Q: A phenylalanine juts from the start of a helix in the target, a DUF3310 domain protein. How does this antibody Fv meet it?

Target: MEVANTNNRKQIGGSHYEKMTIEPIDFITSNNMGFCEGNIIKYICRYKDKNGGEDLKKAKWYIDFLIKAYE

Starting Fv: VH: EVQLVQSGAEVKKPGSSVKVSCKASGGSFRNYASSWVRQAPGQGLEWMGAIIPRLGTTNYAQKFQGRVTITADESTSTAYMELSSLRSEDTAVYYCARFDFLMDGFDYWGQGTLVTVSS VL: NFMLTQPHSVSESPGKTVTISCTRSSGNISDNYVQWYQQRPGSAPTTVIYEYDKRPSGVPDRFSGSIDSSSNSASLTISGLKTEDEADYYCQSLDFDRWELVFGGGTKLTVL

A: The structures and binding changes here are all computed predictions, not measurements. With each chain numbered sequentially, that residue is target Phe35, surrounded by heavy Ala33, Ile52, Phe99 and Phe101 and light Trp99. Nearby, the target presents aromatic Tyr43, Trp61 and Tyr62, and positively charged Lys42, Arg46, Lys50 and Lys58.

Q: Is a mutant with heavy arginine 30 to lysine, heavy asparagine 31 to arginine and light tryptophan 99 to tyrosine a weaker or stronger partner?

A: Weaker, by prediction. Originally, heavy Arg30 in CDR-H1 rests against target Asn32 and Met33, heavy Asn31 grazes that loop, and light Trp99 in CDR-L3 meets target Phe35, Trp61 and Tyr62. The mutant cannot be placed reliably, and no single swap can be blamed.

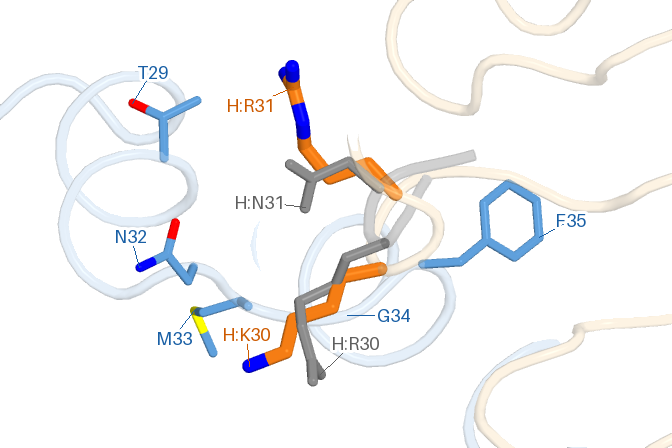
Heavy arginine 30 to lysine and asparagine 31 to arginine are shown with old side chains gray, new ones orange and target residues, including Asn32, Met33 and Phe35, blue. Here and below, any dashes link polar atoms that lie close in one sampled model; the text goes by what most predictions agree on, which may be fewer bonds.

Q: Does light tryptophan 99 to aspartate improve affinity?

A: No, predicted affinity drops. The tryptophan lies among aromatic rings and hydrogen-bonds to target Tyr62. Aspartate's contacts are uncertain, but a small, charged group probably cannot replace a broad ring in such greasy surroundings.

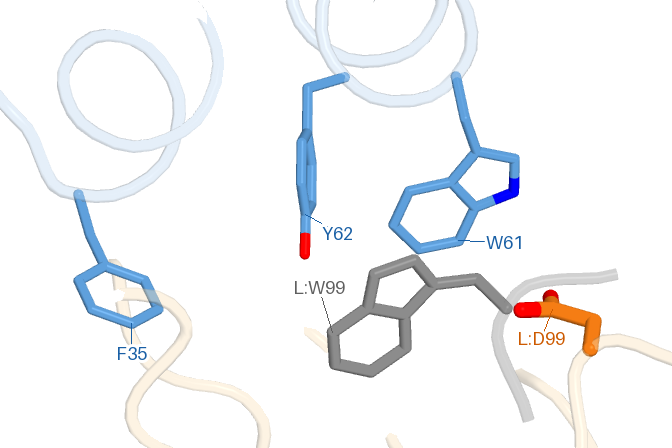
Light tryptophan 99 to aspartate appears beside target Phe35, Trp61 and Tyr62.

Q: Does heavy arginine 30 to histidine leave binding intact?

A: Yes, essentially untouched in the model. Histidine hydrogen-bonds to target Asn32 but gives up arginine's contacts with target Met33 and Phe35. Heavy Arg54 also loses its salt bridge to target Glu37. The starting design remains the current lead.

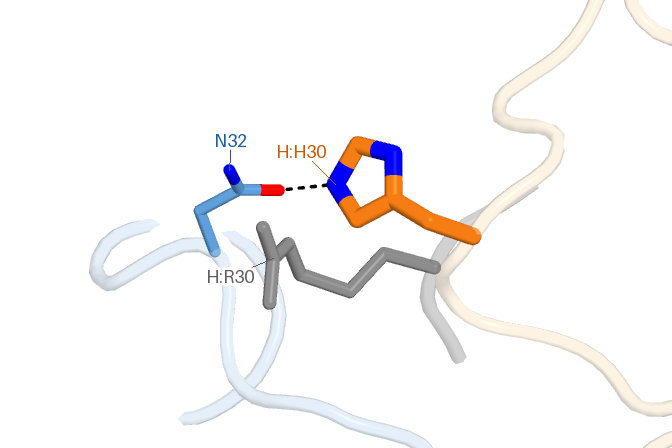
Heavy arginine 30 to histidine appears by target Asn32, with the old binder overlaid on the new pose.

Q: Is combining heavy asparagine 31 to methionine, heavy phenylalanine 99 to tryptophan and light tryptophan 99 to isoleucine a downgrade?

A: Yes, a predicted downgrade. Heavy Phe99 in CDR-H3 and light Trp99 both press on target Phe35, which heavy Asn31 only brushes. Enlarging one ring and removing the other may spoil that fit, though there is no dependable structure to confirm it.

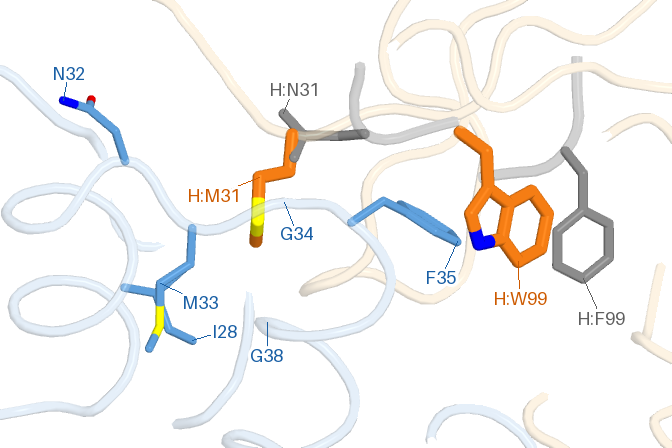
Heavy asparagine 31 to methionine and phenylalanine 99 to tryptophan appear near target Ile28, Asn32 and Phe35.

Q: Better, worse or tie: heavy leucine 55 to isoleucine, heavy leucine 102 to isoleucine and light phenylalanine 96 to glutamate?

A: Worse, as computed, with no settled pose. Heavy Leu55 in CDR-H2 and Leu102 in CDR-H3 normally touch target Ala69 and Ile25, respectively. Light Phe96 in CDR-L3 nestles among target Tyr43, Lys58, Trp61 and Tyr62. Putting a charge there is the most drastic change, but its effect is not isolated.

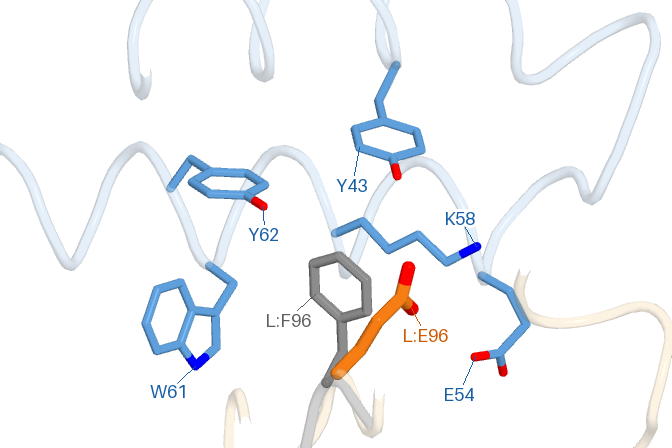
Light phenylalanine 96 to glutamate is overlaid on the earlier pose among target Tyr43, Lys58, Trp61 and Tyr62.

Q: Do heavy arginine 30 to serine and light tryptophan 99 to arginine leave binding better or worse?

A: Worse, the model suggests. Serine offers less surface to target Asn32 and Met33, while arginine brings a flexible, charged chain to tryptophan's aromatic neighbours. Either might hurt, and the new contacts are unresolved.

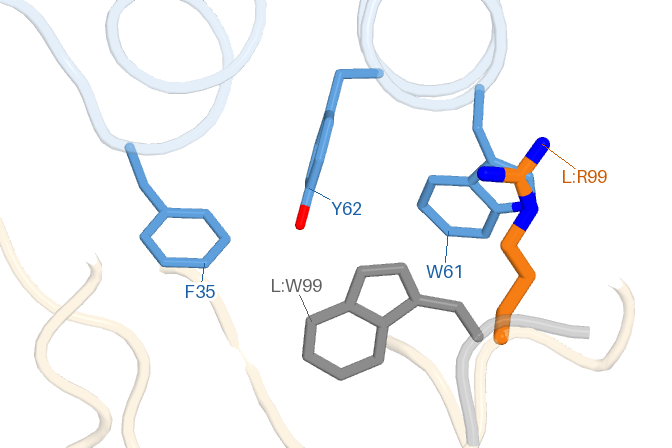
Light tryptophan 99 to arginine is overlaid on the earlier pose beside target Phe35, Trp61 and Tyr62.

Q: Does heavy asparagine 31 to phenylalanine make a weaker or stronger partner?

A: Neither, by prediction. Where asparagine skims the surface, the ring leans on target Ile28 and Thr29. Hydrogen bonds form from heavy Arg30 to target Asn32 and Met33, and from the heavy Leu102 backbone to target Lys42. Heavy Arg54 loses its bridge to target Glu37, perhaps offsetting those gains.

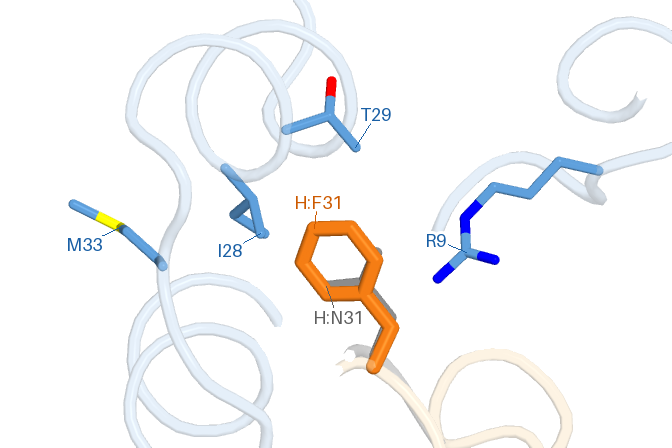
Heavy asparagine 31 to phenylalanine appears near target Ile28 and Thr29, with the old binder overlaid on the new pose.

Q: Does affinity improve with heavy leucine 102 to arginine, light aspartate 31 to tyrosine and light tryptophan 99 to phenylalanine?

A: No, modelled affinity drops, and the arrangement is uncertain. Arginine puts a charge where leucine meets target Ile25, and phenylalanine cannot make tryptophan's hydrogen bond to target Tyr62. These changes may outweigh any relief from removing light Asp31, in CDR-L1, from beside the similarly charged target Glu54.

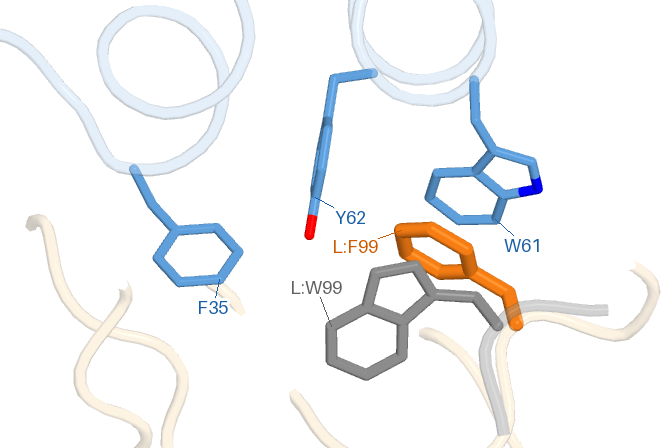
Light tryptophan 99 to phenylalanine is overlaid on the earlier pose against target Phe35, Trp61 and Tyr62.

Q: Does binding survive heavy serine 28 to aspartate with heavy phenylalanine 101 to isoleucine?

A: Yes, and it is predicted to improve, making this the current lead. In CDR-H1, aspartate just reaches target Asn32, whereas serine has no steady partner. In CDR-H3, isoleucine keeps target Phe35, Gly38 and the backbone bond to Lys42, but leaves Ile25, Ile28 and Asn39. Heavy Asp100 gains a salt bridge to target Arg9, which heavy Leu102 also touches. Neither swap can be credited alone.

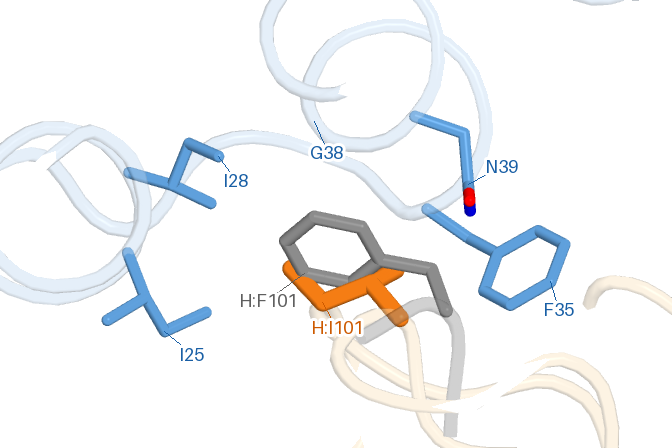
Heavy phenylalanine 101 to isoleucine appears near target Ile25, Phe35 and Gly38, with the old binder overlaid on the new pose.

Q: Should light tyrosine 33 to aspartate count as a downgrade from the current lead?

A: No, it is a large predicted upgrade and becomes the current lead. This CDR-L1 position trades a hydrogen bond to target Arg46 for a salt bridge. The binder shifts, pairing light Glu51 with target Lys50 and releasing target Arg9. Negative charge seems to suit this basic patch.

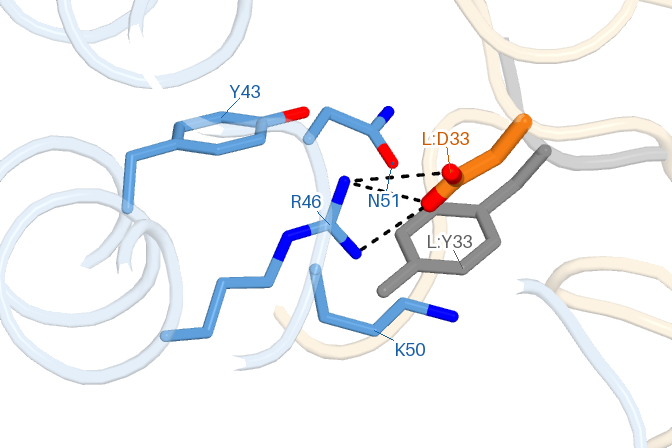
Light tyrosine 33 to aspartate appears with target Tyr43, Arg46, Lys50 and Asn51.

Q: How would you tag heavy isoleucine 101 to proline: better, worse or tie?

A: Worse, in the prediction. Proline retains target Phe35 but loses Ile25, Ile28 and the backbone bond to Lys42, possibly because its short, rigid ring reshapes the loop. The binder moves, and new contacts with target Arg9, Gln11 and Phe65 apparently fail to compensate.

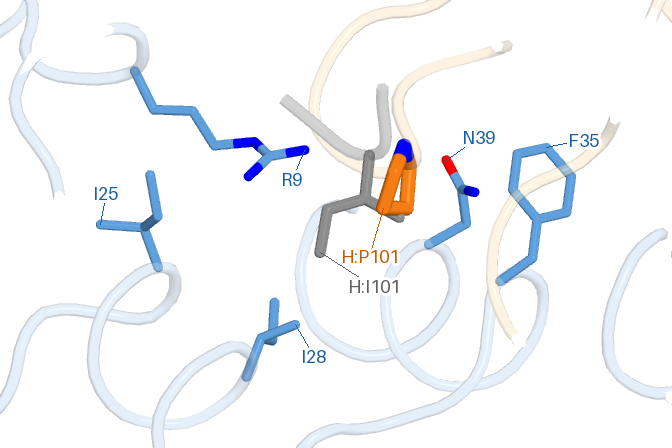
Heavy isoleucine 101 to proline appears beside target Ile25, Ile28 and Phe35.

Q: Is binding better or worse after light phenylalanine 96 to glutamine?

A: Far worse, as modelled. Glutamine keeps target Lys58 but loses Tyr43, Trp61 and Tyr62, although heavy Leu55 gains contact with target Ala69. This lone swap suggests that the aromatic pocket needs a flat, nonpolar face, which a polar amide cannot supply.

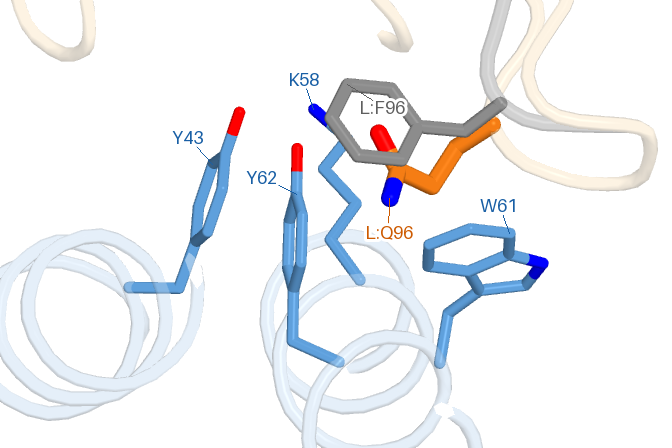
Light phenylalanine 96 to glutamine appears among target Tyr43, Lys58, Trp61 and Tyr62.

Q: Is the mutant with heavy arginine 30 to glutamine, heavy arginine 54 to tryptophan and light leucine 94 to valine weaker or stronger?

A: It is expected to be weaker. Heavy position 30 stays marginal, while heavy 54 in CDR-H2 exchanges a hydrogen bond to the target Asn32 backbone for glancing contacts. Light 94 in CDR-L3 loses its faint touch on target Tyr62, and light Phe96 leaves target Tyr43. The costs cannot be separated.

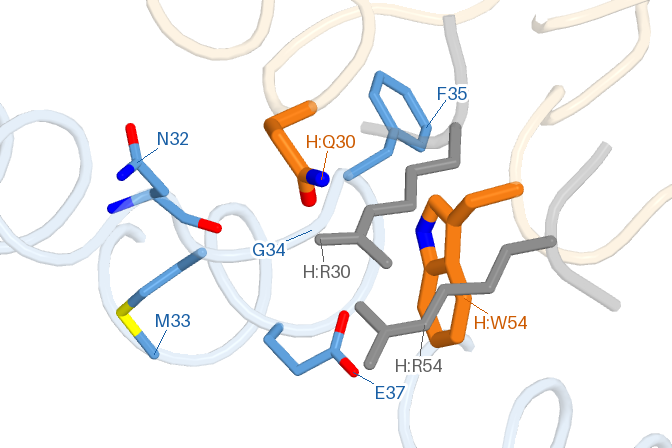
Heavy arginine 54 to tryptophan and arginine 30 to glutamine appear near target Asn32, Gly34 and Glu37.

Q: Does heavy phenylalanine 99 to methionine raise affinity?

A: No, computed affinity is steady, so the current lead stands. Both side chains sit against target Phe35, suggesting that a flexible hydrophobic chain can do the ring's job here.

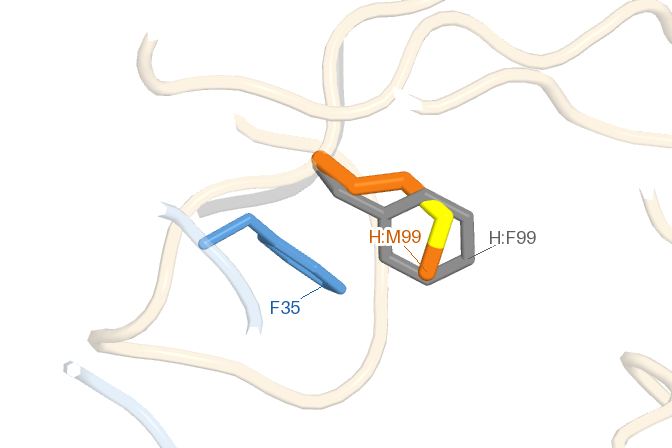
Heavy phenylalanine 99 to methionine appears against target Phe35.

Q: Do light aspartate 31 to arginine, light leucine 94 to tryptophan and light phenylalanine 96 to glutamate preserve binding?

A: No, they severely impair predicted binding and leave no trustworthy pose. Arginine could in principle relieve the repulsion with target Glu54, but tryptophan adds bulk near target Tyr62, and glutamate removes the ring from the aromatic pocket. The glutamine mutant makes that ring's loss a plausible contributor.

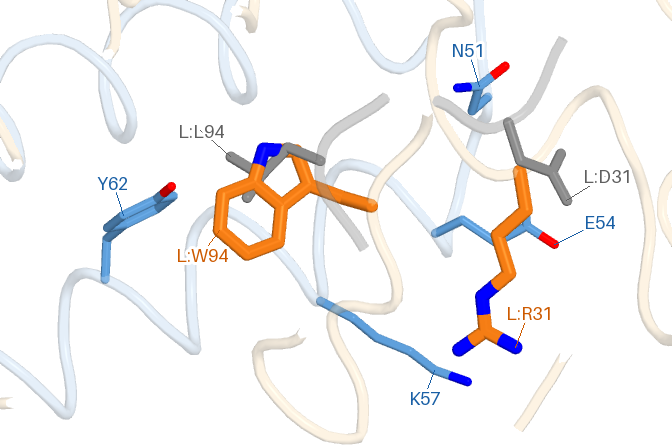
Light aspartate 31 to arginine and leucine 94 to tryptophan appear near target Asn51, Glu54 and Tyr62.

Q: Is combining heavy phenylalanine 99 to methionine, heavy isoleucine 101 to phenylalanine and light tyrosine 52 to aspartate a downgrade?

A: No, it is a predicted upgrade, and all three swaps are kept. Methionine holds target Phe35, while the restored phenylalanine covers target Ile25, Ile28, Gly38 and Asn39. In CDR-L2, where tyrosine only grazes target Lys50, aspartate takes over the salt bridge from light Glu51. Heavy Asn31 also gains a backbone hydrogen bond with target Phe35. Methionine is neutral alone, but each swap's share here is unknown.

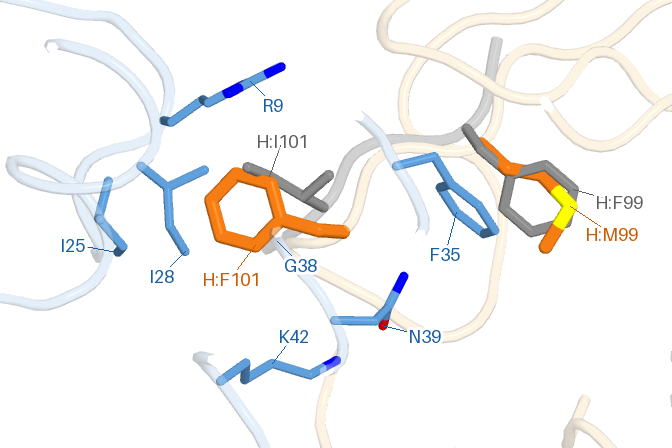
Heavy isoleucine 101 to phenylalanine and phenylalanine 99 to methionine appear with target Ile25, Ile28, Phe35 and Asn39.

Q: Which design comes out best overall?

A: That mutant, which is predicted to bind far better than the start. It carries heavy Asp28 and Met99 and light Asp33 and Asp52, with heavy position 101 back at phenylalanine.

Final Fv: VH: EVQLVQSGAEVKKPGSSVKVSCKASGGDFRNYASSWVRQAPGQGLEWMGAIIPRLGTTNYAQKFQGRVTITADESTSTAYMELSSLRSEDTAVYYCARMDFLMDGFDYWGQGTLVTVSS VL: NFMLTQPHSVSESPGKTVTISCTRSSGNISDNDVQWYQQRPGSAPTTVIYEDDKRPSGVPDRFSGSIDSSSNSASLTISGLKTEDEADYYCQSLDFDRWELVFGGGTKLTVL

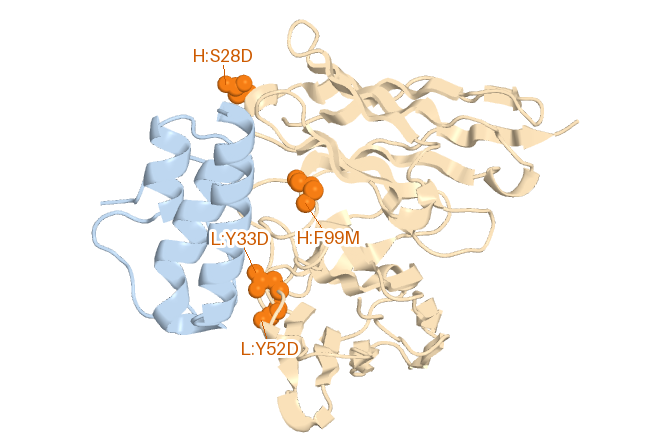
The whole final complex shows the target pale blue, the binder pale orange and the side chains that differ from the start as orange spheres.

Q: What does this target want from a binder?

A: The predictions favor aromatic side chains against target Trp61 and Tyr62, supplied by light Phe96 and Trp99. Every mutant replacing either fares worse, although other rings at light 99 appear only alongside further swaps. Against target Phe35, heavy 99 accepts phenylalanine or methionine, and nearby heavy 101 suits a sizeable hydrophobic residue such as phenylalanine or isoleucine.

They also favor acids facing the basic patch: light Asp33, Glu51 and Asp52 toward target Arg46 and Lys50, and heavy Asp104 toward target Lys42. Of these, only light Asp33 has a lone swap behind it. Heavy 30 and 31 tolerate some variation. The predictions argue against proline at heavy 101 and, above all, against polar or charged replacements for the two CDR-L3 rings.